The target is UPF0102 protein HKN18_11740 from Paracoccaceae.

Target sequence: MTGLANYHNGLAAEDAVELHYKRAGIEIFEERWRGAGGEIDLIGRDSDGLVFVEVKRSKTFARAAESLSRRQLSRIMLSAEDYVERMFPGQLVNMRIDLAMVDTSGQIKVLQNISIL

Starting minibinder sequence: MSKFEEMLEYFKFEFGDNIAEEVRKRLIKLLKKLIKEYEKEFEKTKDEDKKLTAAKRGELYSAMLDFLKSQ

Co-folded model of the target and the binder:
């Protein structure tokens, strides 16, 4: 029961985030894509390049931000690089990793480009 | 600690012990390709921000590769 409820709640959060990006003019075209570093929740594109999105749902935006571990970020970055190499072999495209946070009221806040090196 | 150092430390933690041989081989192949592509970008780009990014990512992935090969 709890695991099934969490699964459905995760899908609702990802759908809401996808709509949020679409309303901002960003096309989302991949969901739950598995790469070398693990699963990426959403992949989209804007005029500047590819956007890889980690979706975190929590009671508050602060808790959602705190739930993103540096380990998860490293895994997401590796999978994003894997995606680019598979889909655009021999090319580097501009890309960023975003954290999309969803609170219990369904409000969304996005931290853009969280993997700047 | 810089973002570079943090990401490298977590990579070492995640892939340091009990990594399956096939996963290790796939990561090595990916990292070698990425290093080559970021070196190419570093050489060809005229955008200073992109040049800096390519240098930093190339360095990170080289350190990751060195770590995997040392096991």
């Amino acid at each position: 029961m709890t695991g099934l409820a969490n699964y459905h709640n995760g899908l609702a959060a990802e759908d809401a985030v996808e709509l949020h990006y679409k309303r901002a003019g960003i096309e989302i075209f991949e969901e739950r894509w598995r790469g070398a570093g693990g699963e990426i929740d959403l992949i989209g594109r804007d005029s500047d390049g590819l956007v890889f999105v980690e979706v975190k749902r929590s009671k508050t935006f602060a808790r959602a931000a705190e739930s993103l571990s540096r380990r998860q970020l490293s895994r997401i970055m590796l999978s994003a690089e894997d995606y680019v190499e598979r889909m655009f072999p021999g090319q580097l495209v501009n890309m960023r990793i975003d954290l999309a946070m969803v609170d219990t009221s369904g409000q969304i806040k996005v931290l853009q480009n969280i993997s700047i090196l | 600690m810089s973002k570079f150092e943090e990401m490298l430390e977590y990579f070492k933690f995640e892939f340091g012990d009990n990594i399956a041989e096939e996963v290790r081989k796939r990561l090595i192949k990916l990292l070698k390709k990425l290093i080559k592509e970021y070196e190419k970008e570093f050489e060809k780009t005229k955008d200073e921000d992109k040049k800096l990014t390519a240098a930093k990512r190339g360095e990170l992935y080289s350190a990751m590769l060195d770590f995997l090969k040392s096991q």

All structures and effects on binding described here are computed predictions, not measurements.

## Design 1

Q: Binder E37, in helix 2, rests against the target's loop residues G90 and L92. What does E to K at position 37 do?

A: The design ranks far higher than the start and becomes the incumbent, the best so far and the basis for the next substitutions. K37 still touches target L92 and forms salt bridges with E81 and E85. The likely reason is that a positive charge now sits where a negative one faced an acidic patch.

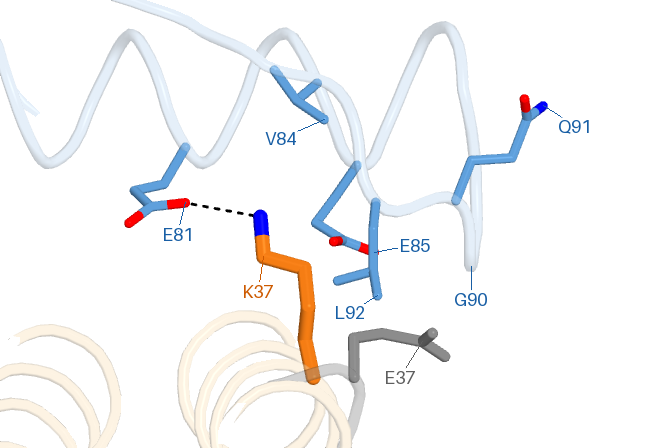
E to K at position 37, with the old side chain in gray, the new one in orange and target residues, including E81, E85 and L92, in blue. Here and below, any dashes link polar atoms that lie close in one sampled model; the description keeps to bonds found in a majority of the models.

## Design 2

Q: Binder E6, in helix 1, forms a salt bridge with target R70, while E41, in helix 2, grazes target L92. How do E to K at position 6 and E to I at position 41 fare together?

A: They rank higher, and both are carried forward. K6 has no stable contact, I41 settles against target L92, and the binder shifts, bringing its M7 and Y10 against target L73. Better hydrophobic contact may outweigh the lost salt bridge, though neither substitution is tested alone.

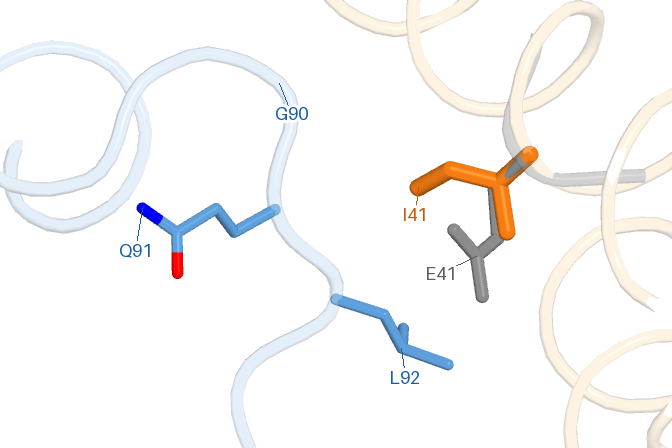
E to I at position 41 near target G90, Q91 and L92, with the old binder laid onto the new pose.

## Design 3

Q: Neither binder F4, in helix 1, nor V23, in helix 2, touches the target consistently. What follows from F to Y at position 4 with V to E at position 23?

A: This design ranks higher and takes over as the incumbent. Y4 meets target I116, and E23 forms a salt bridge with target R75. Either the aromatic contact or the new charge pair could account for the gain.

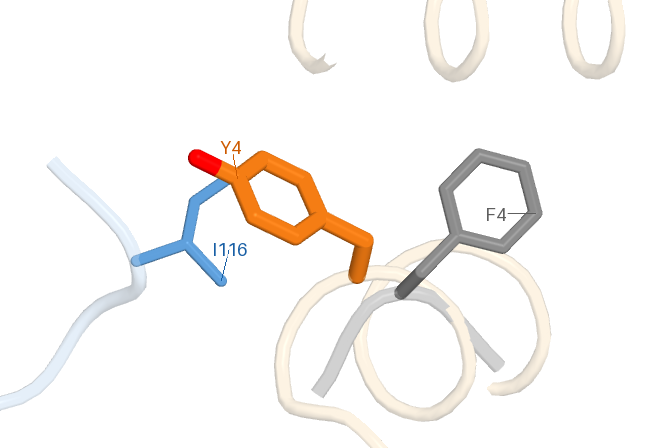
F to Y at position 4 beside target I116.

## Design 4

Q: Binder F13, in helix 1, lies against target R71. What is the effect of F to Q at position 13?

A: The rank is about the same, so the incumbent stays. Q13 also lies against R71, which suggests that this contact does not need an aromatic ring.

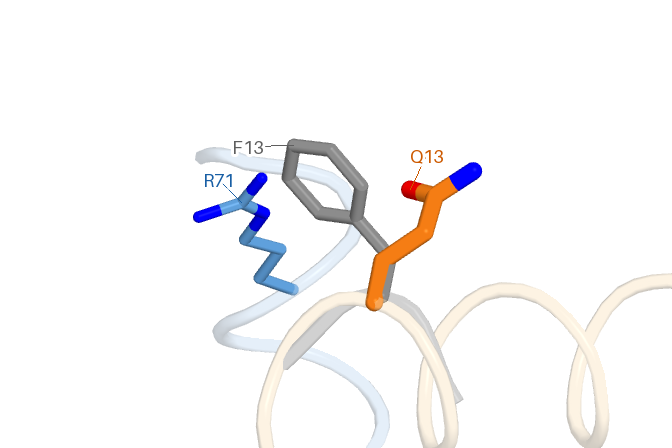
F to Q at position 13 beside target R71.

## Design 5

Q: Binder M7, in helix 1, nestles among target L73, S74, M77 and I116, and binder E23 pairs with target R75. What happens with M to W at position 7 and E to W at position 23?

A: The design ranks far lower and is dropped. Its placement on the target is too uncertain to read contacts from. Crowding at position 7 and loss of the charge pair at 23 are both plausible causes.

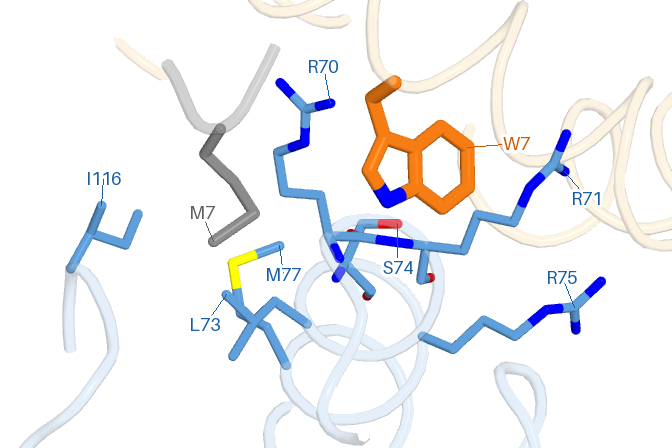
M to W at position 7 near target L73, S74, M77 and I116, with the variant laid onto the incumbent's pose.

## Design 6

Q: In binder helix 2, E23 bridges to target R75 and L27 touches target A36. Where do E to A at position 23 and L to K at position 27 leave the design?

A: It ranks far lower than the incumbent. A23 makes no lasting contact, while K27 hydrogen-bonds to the backbone of target A36 and touches L78. Removing an acid and adding a base near target R75 probably spoils the charge match.

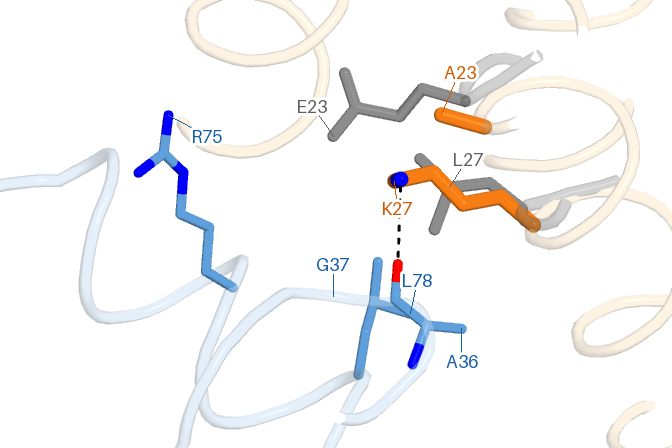
L to K at position 27 and E to A at position 23, with target A36, G37, R75 and L78.

## Design 7

Q: Binder M7 contacts target L73, S74, M77 and I116, and Y38, in helix 2, hydrogen-bonds to target E81. How does M to W at position 7 fare with Y to N at position 38?

A: The pair ranks far lower. W7 keeps the methionine's partners and adds target S115, but the short N38 no longer reaches E81. The lost hydrogen bond, the bulk of tryptophan, or both may be responsible.

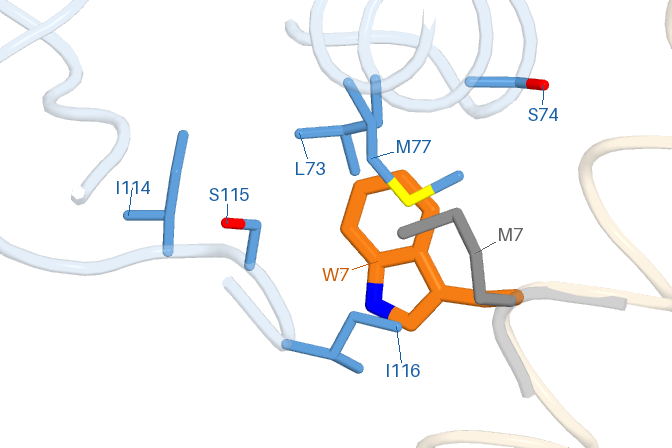
M to W at position 7 among target L73, S74, M77, S115 and I116.

## Design 8

Q: Binder K3, in helix 1, touches target I116 and hydrogen-bonds to its backbone, while K51, in helix 3, has no regular target partner. What comes of K to R at both positions 3 and 51?

A: The design ranks about level with the incumbent and is not kept. R3 still touches target I116 but bonds to the backbone of S115, and R51 stays out of the interface. Arginine seems able to do the lysine's job.

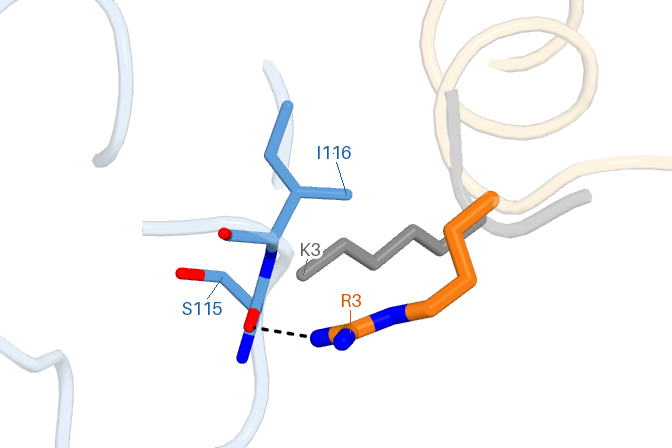
K to R at position 3 beside target S115 and I116.

## Design 9

Q: Binder R26, in helix 2, leans on target A36, while R57, in helix 3, forms a salt bridge with target E81 and touches L117. What about R to L at position 26 with R to M at position 57?

A: The rank hardly moves, and the incumbent stands. L26 only brushes target A36, and M57 meets target I116. Binder K37 picks up a salt bridge to E81, which may offset the one lost.

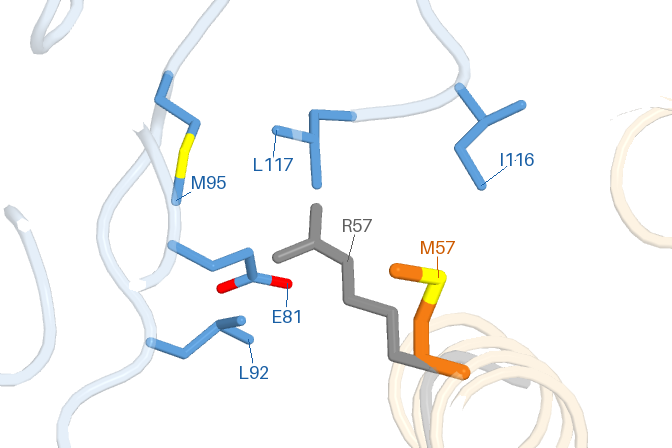
R to M at position 57, with target E81, I116 and L117.

## Design 10

Q: Binder K3 bonds to the backbone of target I116, and E14, in helix 1, forms salt bridges with target R71 and R75. How do K to L at position 3 and E to Q at position 14 compare?

A: Together they rank lower. L3 still touches I116 and Q14 still lies against both arginines, but the hydrogen bond and the salt bridges are gone. The cost probably comes from these polar losses, though this design cannot say which matters.

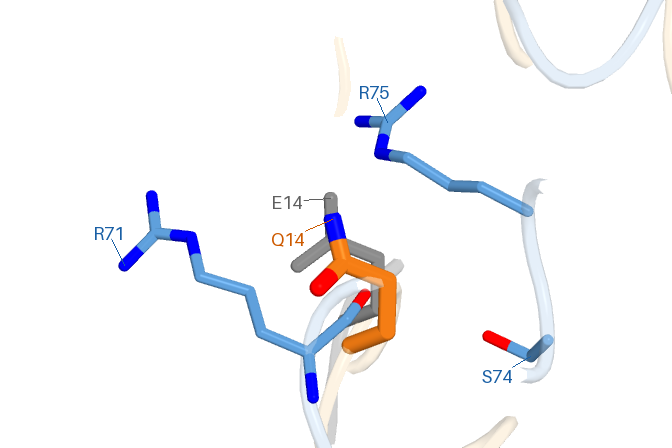
E to Q at position 14, with target R71, S74 and R75.

## Design 11

Q: Binder E23 pairs with target R75, while K37 pairs with target E85, touches G90 and Q91, and bonds to the Q91 backbone. What results from E to L at position 23 and K to R at position 37?

A: The result ranks lower. L23 skims target A36 and R75, and R37 bonds to the backbones of target F88 and Q91 without bridging to E85. Each position gives up a salt bridge, which may explain the drop.

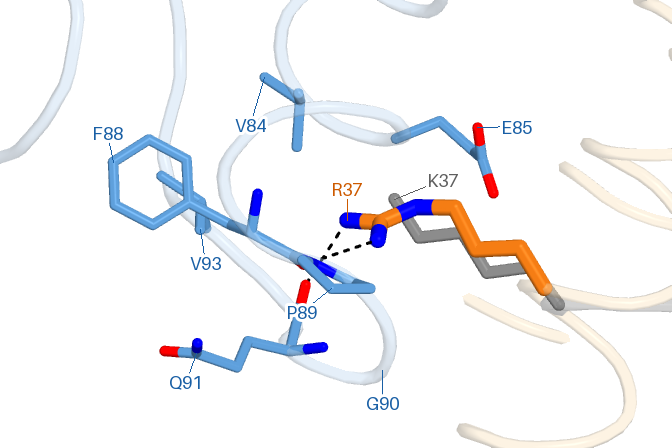
K to R at position 37 near target E85, F88 and Q91.

## Design 12

Q: Binder E14 bridges to target R71 and R75, and T53, in helix 3, touches target L92. What if E to Q at position 14 comes with T to F at position 53?

A: The design ranks roughly even with the incumbent, which stays. Q14 touches both arginines without salt bridges, F53 rests on L92, and binder K3 and M7 gain contact with target L117. Either the charge at 14 is dispensable, pointing to position 3 in design 10, or the added contacts compensate.

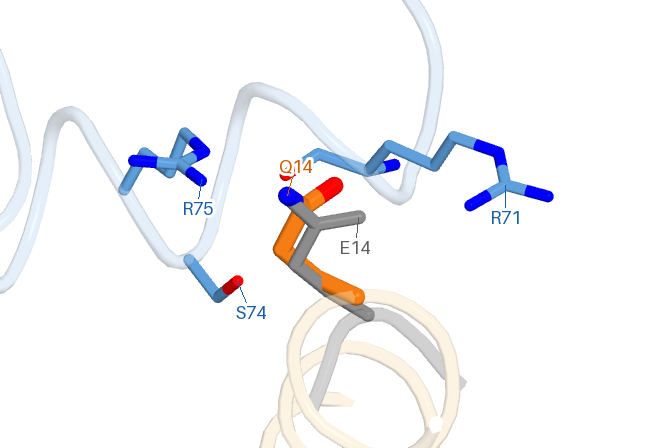
E to Q at position 14 beside target R71, S74 and R75.

## Design 13

Q: Binder F13 lies against target R71, and G58, in helix 3, makes no consistent contact. How do F to E at position 13 and G to A at position 58 fare?

A: There is little change in rank, and neither is kept. E13 makes a backbone hydrogen bond with target R71 but no salt bridge, and A58 stays clear of the target. Position 13 again looks tolerant.

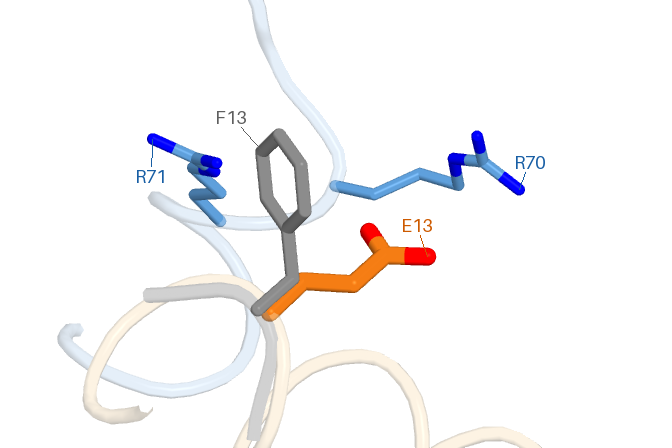
F to E at position 13, with target R70 and R71.

## Design 14

Q: Binder E14 pairs with target R71 and R75, while Y61, in helix 3, touches target M77 and hydrogen-bonds to E81. What do E to R at position 14 and Y to F at position 61 do?

A: They rank far lower. The binder adopts a different pose, with R14 bonding to the backbone of target L68 and touching L73, and F61 just reaching target I116. Repulsion from the target's arginines and loss of the tyrosine hydroxyl could each unsettle the original arrangement.

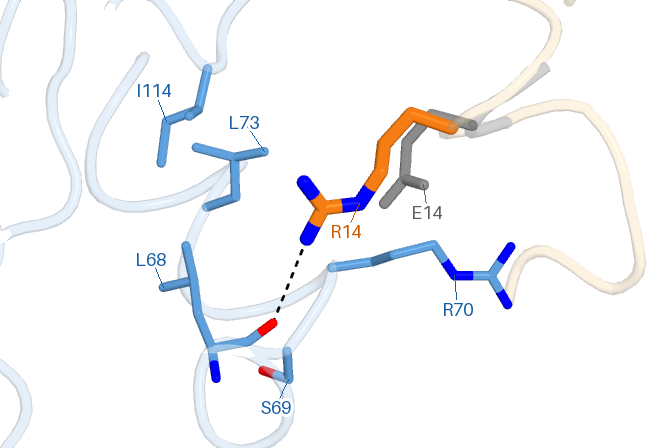
E to R at position 14 near target L68 and L73, with the old binder laid onto the new pose.

## Design 15

Q: Binder F13 contacts target R71, and L34, in helix 2, sits against target E81. How does F to E at position 13 fare with L to K at position 34?

A: This combination ranks lower. E13 grazes target R70, and K34 touches E81 and bonds to its backbone without forming a salt bridge. Since E13 is tolerated in design 13, K34 is the likelier cause, perhaps because leucine supports the surrounding packing better.

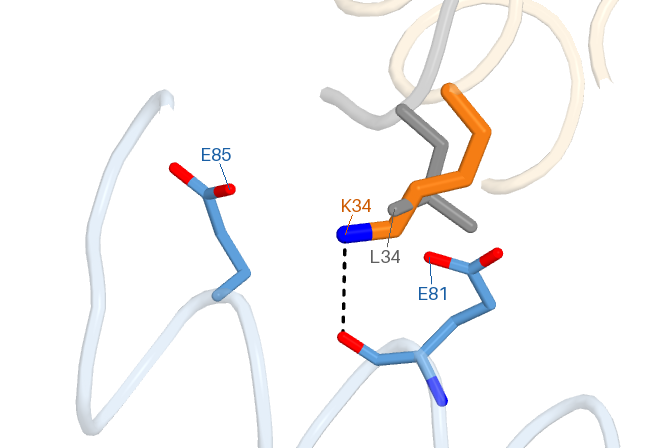
L to K at position 34 beside target E81 and E85.

## Design 16

Q: Binder R26 rests on the target's loop residue A36. What is the effect of R to T at position 26?

A: The rank is essentially unchanged, and the incumbent remains. T26 keeps the contact with A36, so neither length nor positive charge appears necessary here.

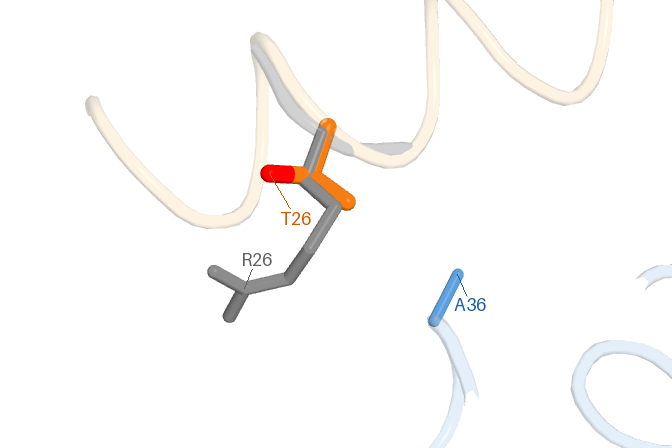
R to T at position 26 beside target A36.

## Design 17

Q: Binder M7 reaches target L73, S74, M77 and I116, and I41 touches target L92. What follows from M to L at position 7 and I to W at position 41?

A: The design ranks lower. L7 keeps target M77 and I116 but loses L73 and S74, while W41 stays on L92. Branched leucine may fill the site less well than flexible methionine, although the large tryptophan could also contribute.

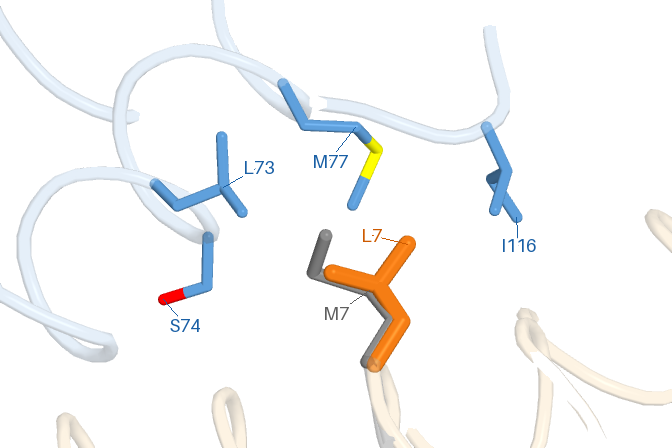
M to L at position 7, with target L73, S74, M77 and I116.

## Design 18

Q: Binder K50, in helix 3, lies against target L92. What does K to Q at position 50 do?

A: It ranks on a par with the incumbent and is not adopted. Q50 also touches L92, a nonpolar partner that presumably has no need of the charge.

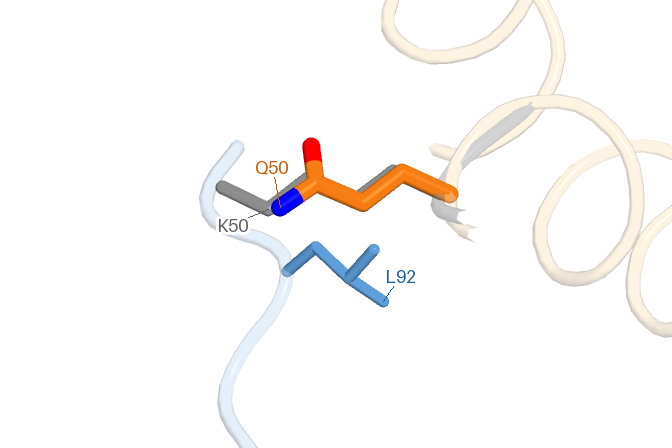
K to Q at position 50 beside target L92.

## Design 19

Q: Binder E14 bridges to target R71 and R75, and L30, in helix 2, fits against target A36, L78 and D82. How do E to D at position 14 and L to S at position 30 compare?

A: They rank lower than the incumbent. D14 hydrogen-bonds to target S74 and makes a backbone hydrogen bond with R75, but the salt bridges vanish, and S30 loses touch with the target. Both side chains may be too short, and their effects cannot be separated.

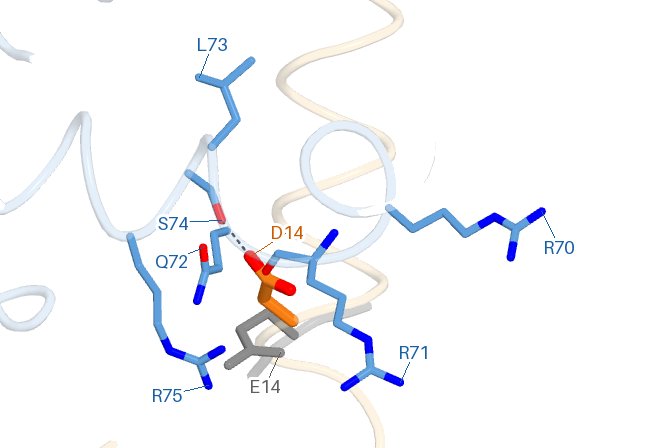
E to D at position 14 near target R71, S74 and R75.

## What the target wants

The best overall is design 3, which ranks far higher than the start. It carries F to Y at position 4, E to K at 6, V to E at 23, E to K at 37 and E to I at 41.

Its sequence: MSKYEKMLEYFKFEFGDNIAEEERKRLIKLLKKLIKKYEKIFEKTKDEDKKLTAAKRGELYSAMLDFLKSQ

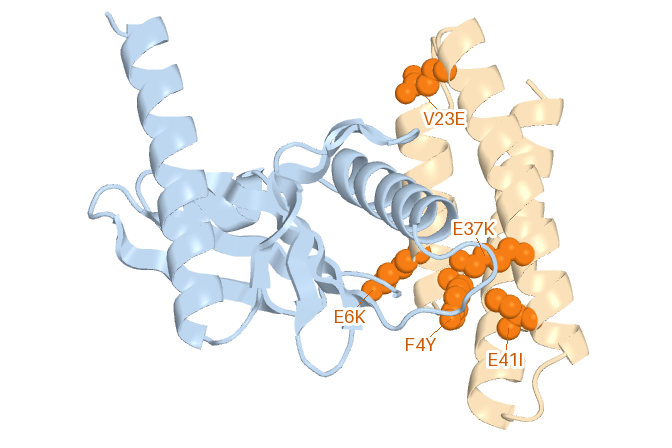
The whole final complex, with the target in pale blue, the binder in pale orange and the side chains that differ from the start as orange spheres.

The predictions favor a binder that matches two oppositely charged patches on the target. By acidic E81 and E85, they favor lysine at binder position 37, the only gain traced to a single substitution, along with tyrosines at 38 and 61 that hydrogen-bond to E81. By basic R71 and R75, they favor glutamate at binder positions 23 and 14, although glutamine at 14 holds level in one pairing.

Nonpolar contacts complete the modelled interface: binder M7 against target L73, M77 and I116, leucines at 30 and 34 along the target helix, I41 on target L92, and Y4 on target I116. Lysine or arginine at position 3 supplies a hydrogen bond to the target backbone. Binder positions 13, 26 and 50 tolerate the substitutions tried.

The predictions disfavor designs that remove the acid at 23, put arginine or aspartate at 14, replace M7 with tryptophan or leucine, give up either tyrosine at E81, or put polar side chains at 27, 30 or 34. Each of these warnings rests on paired substitutions, so the share due to any one position remains an inference.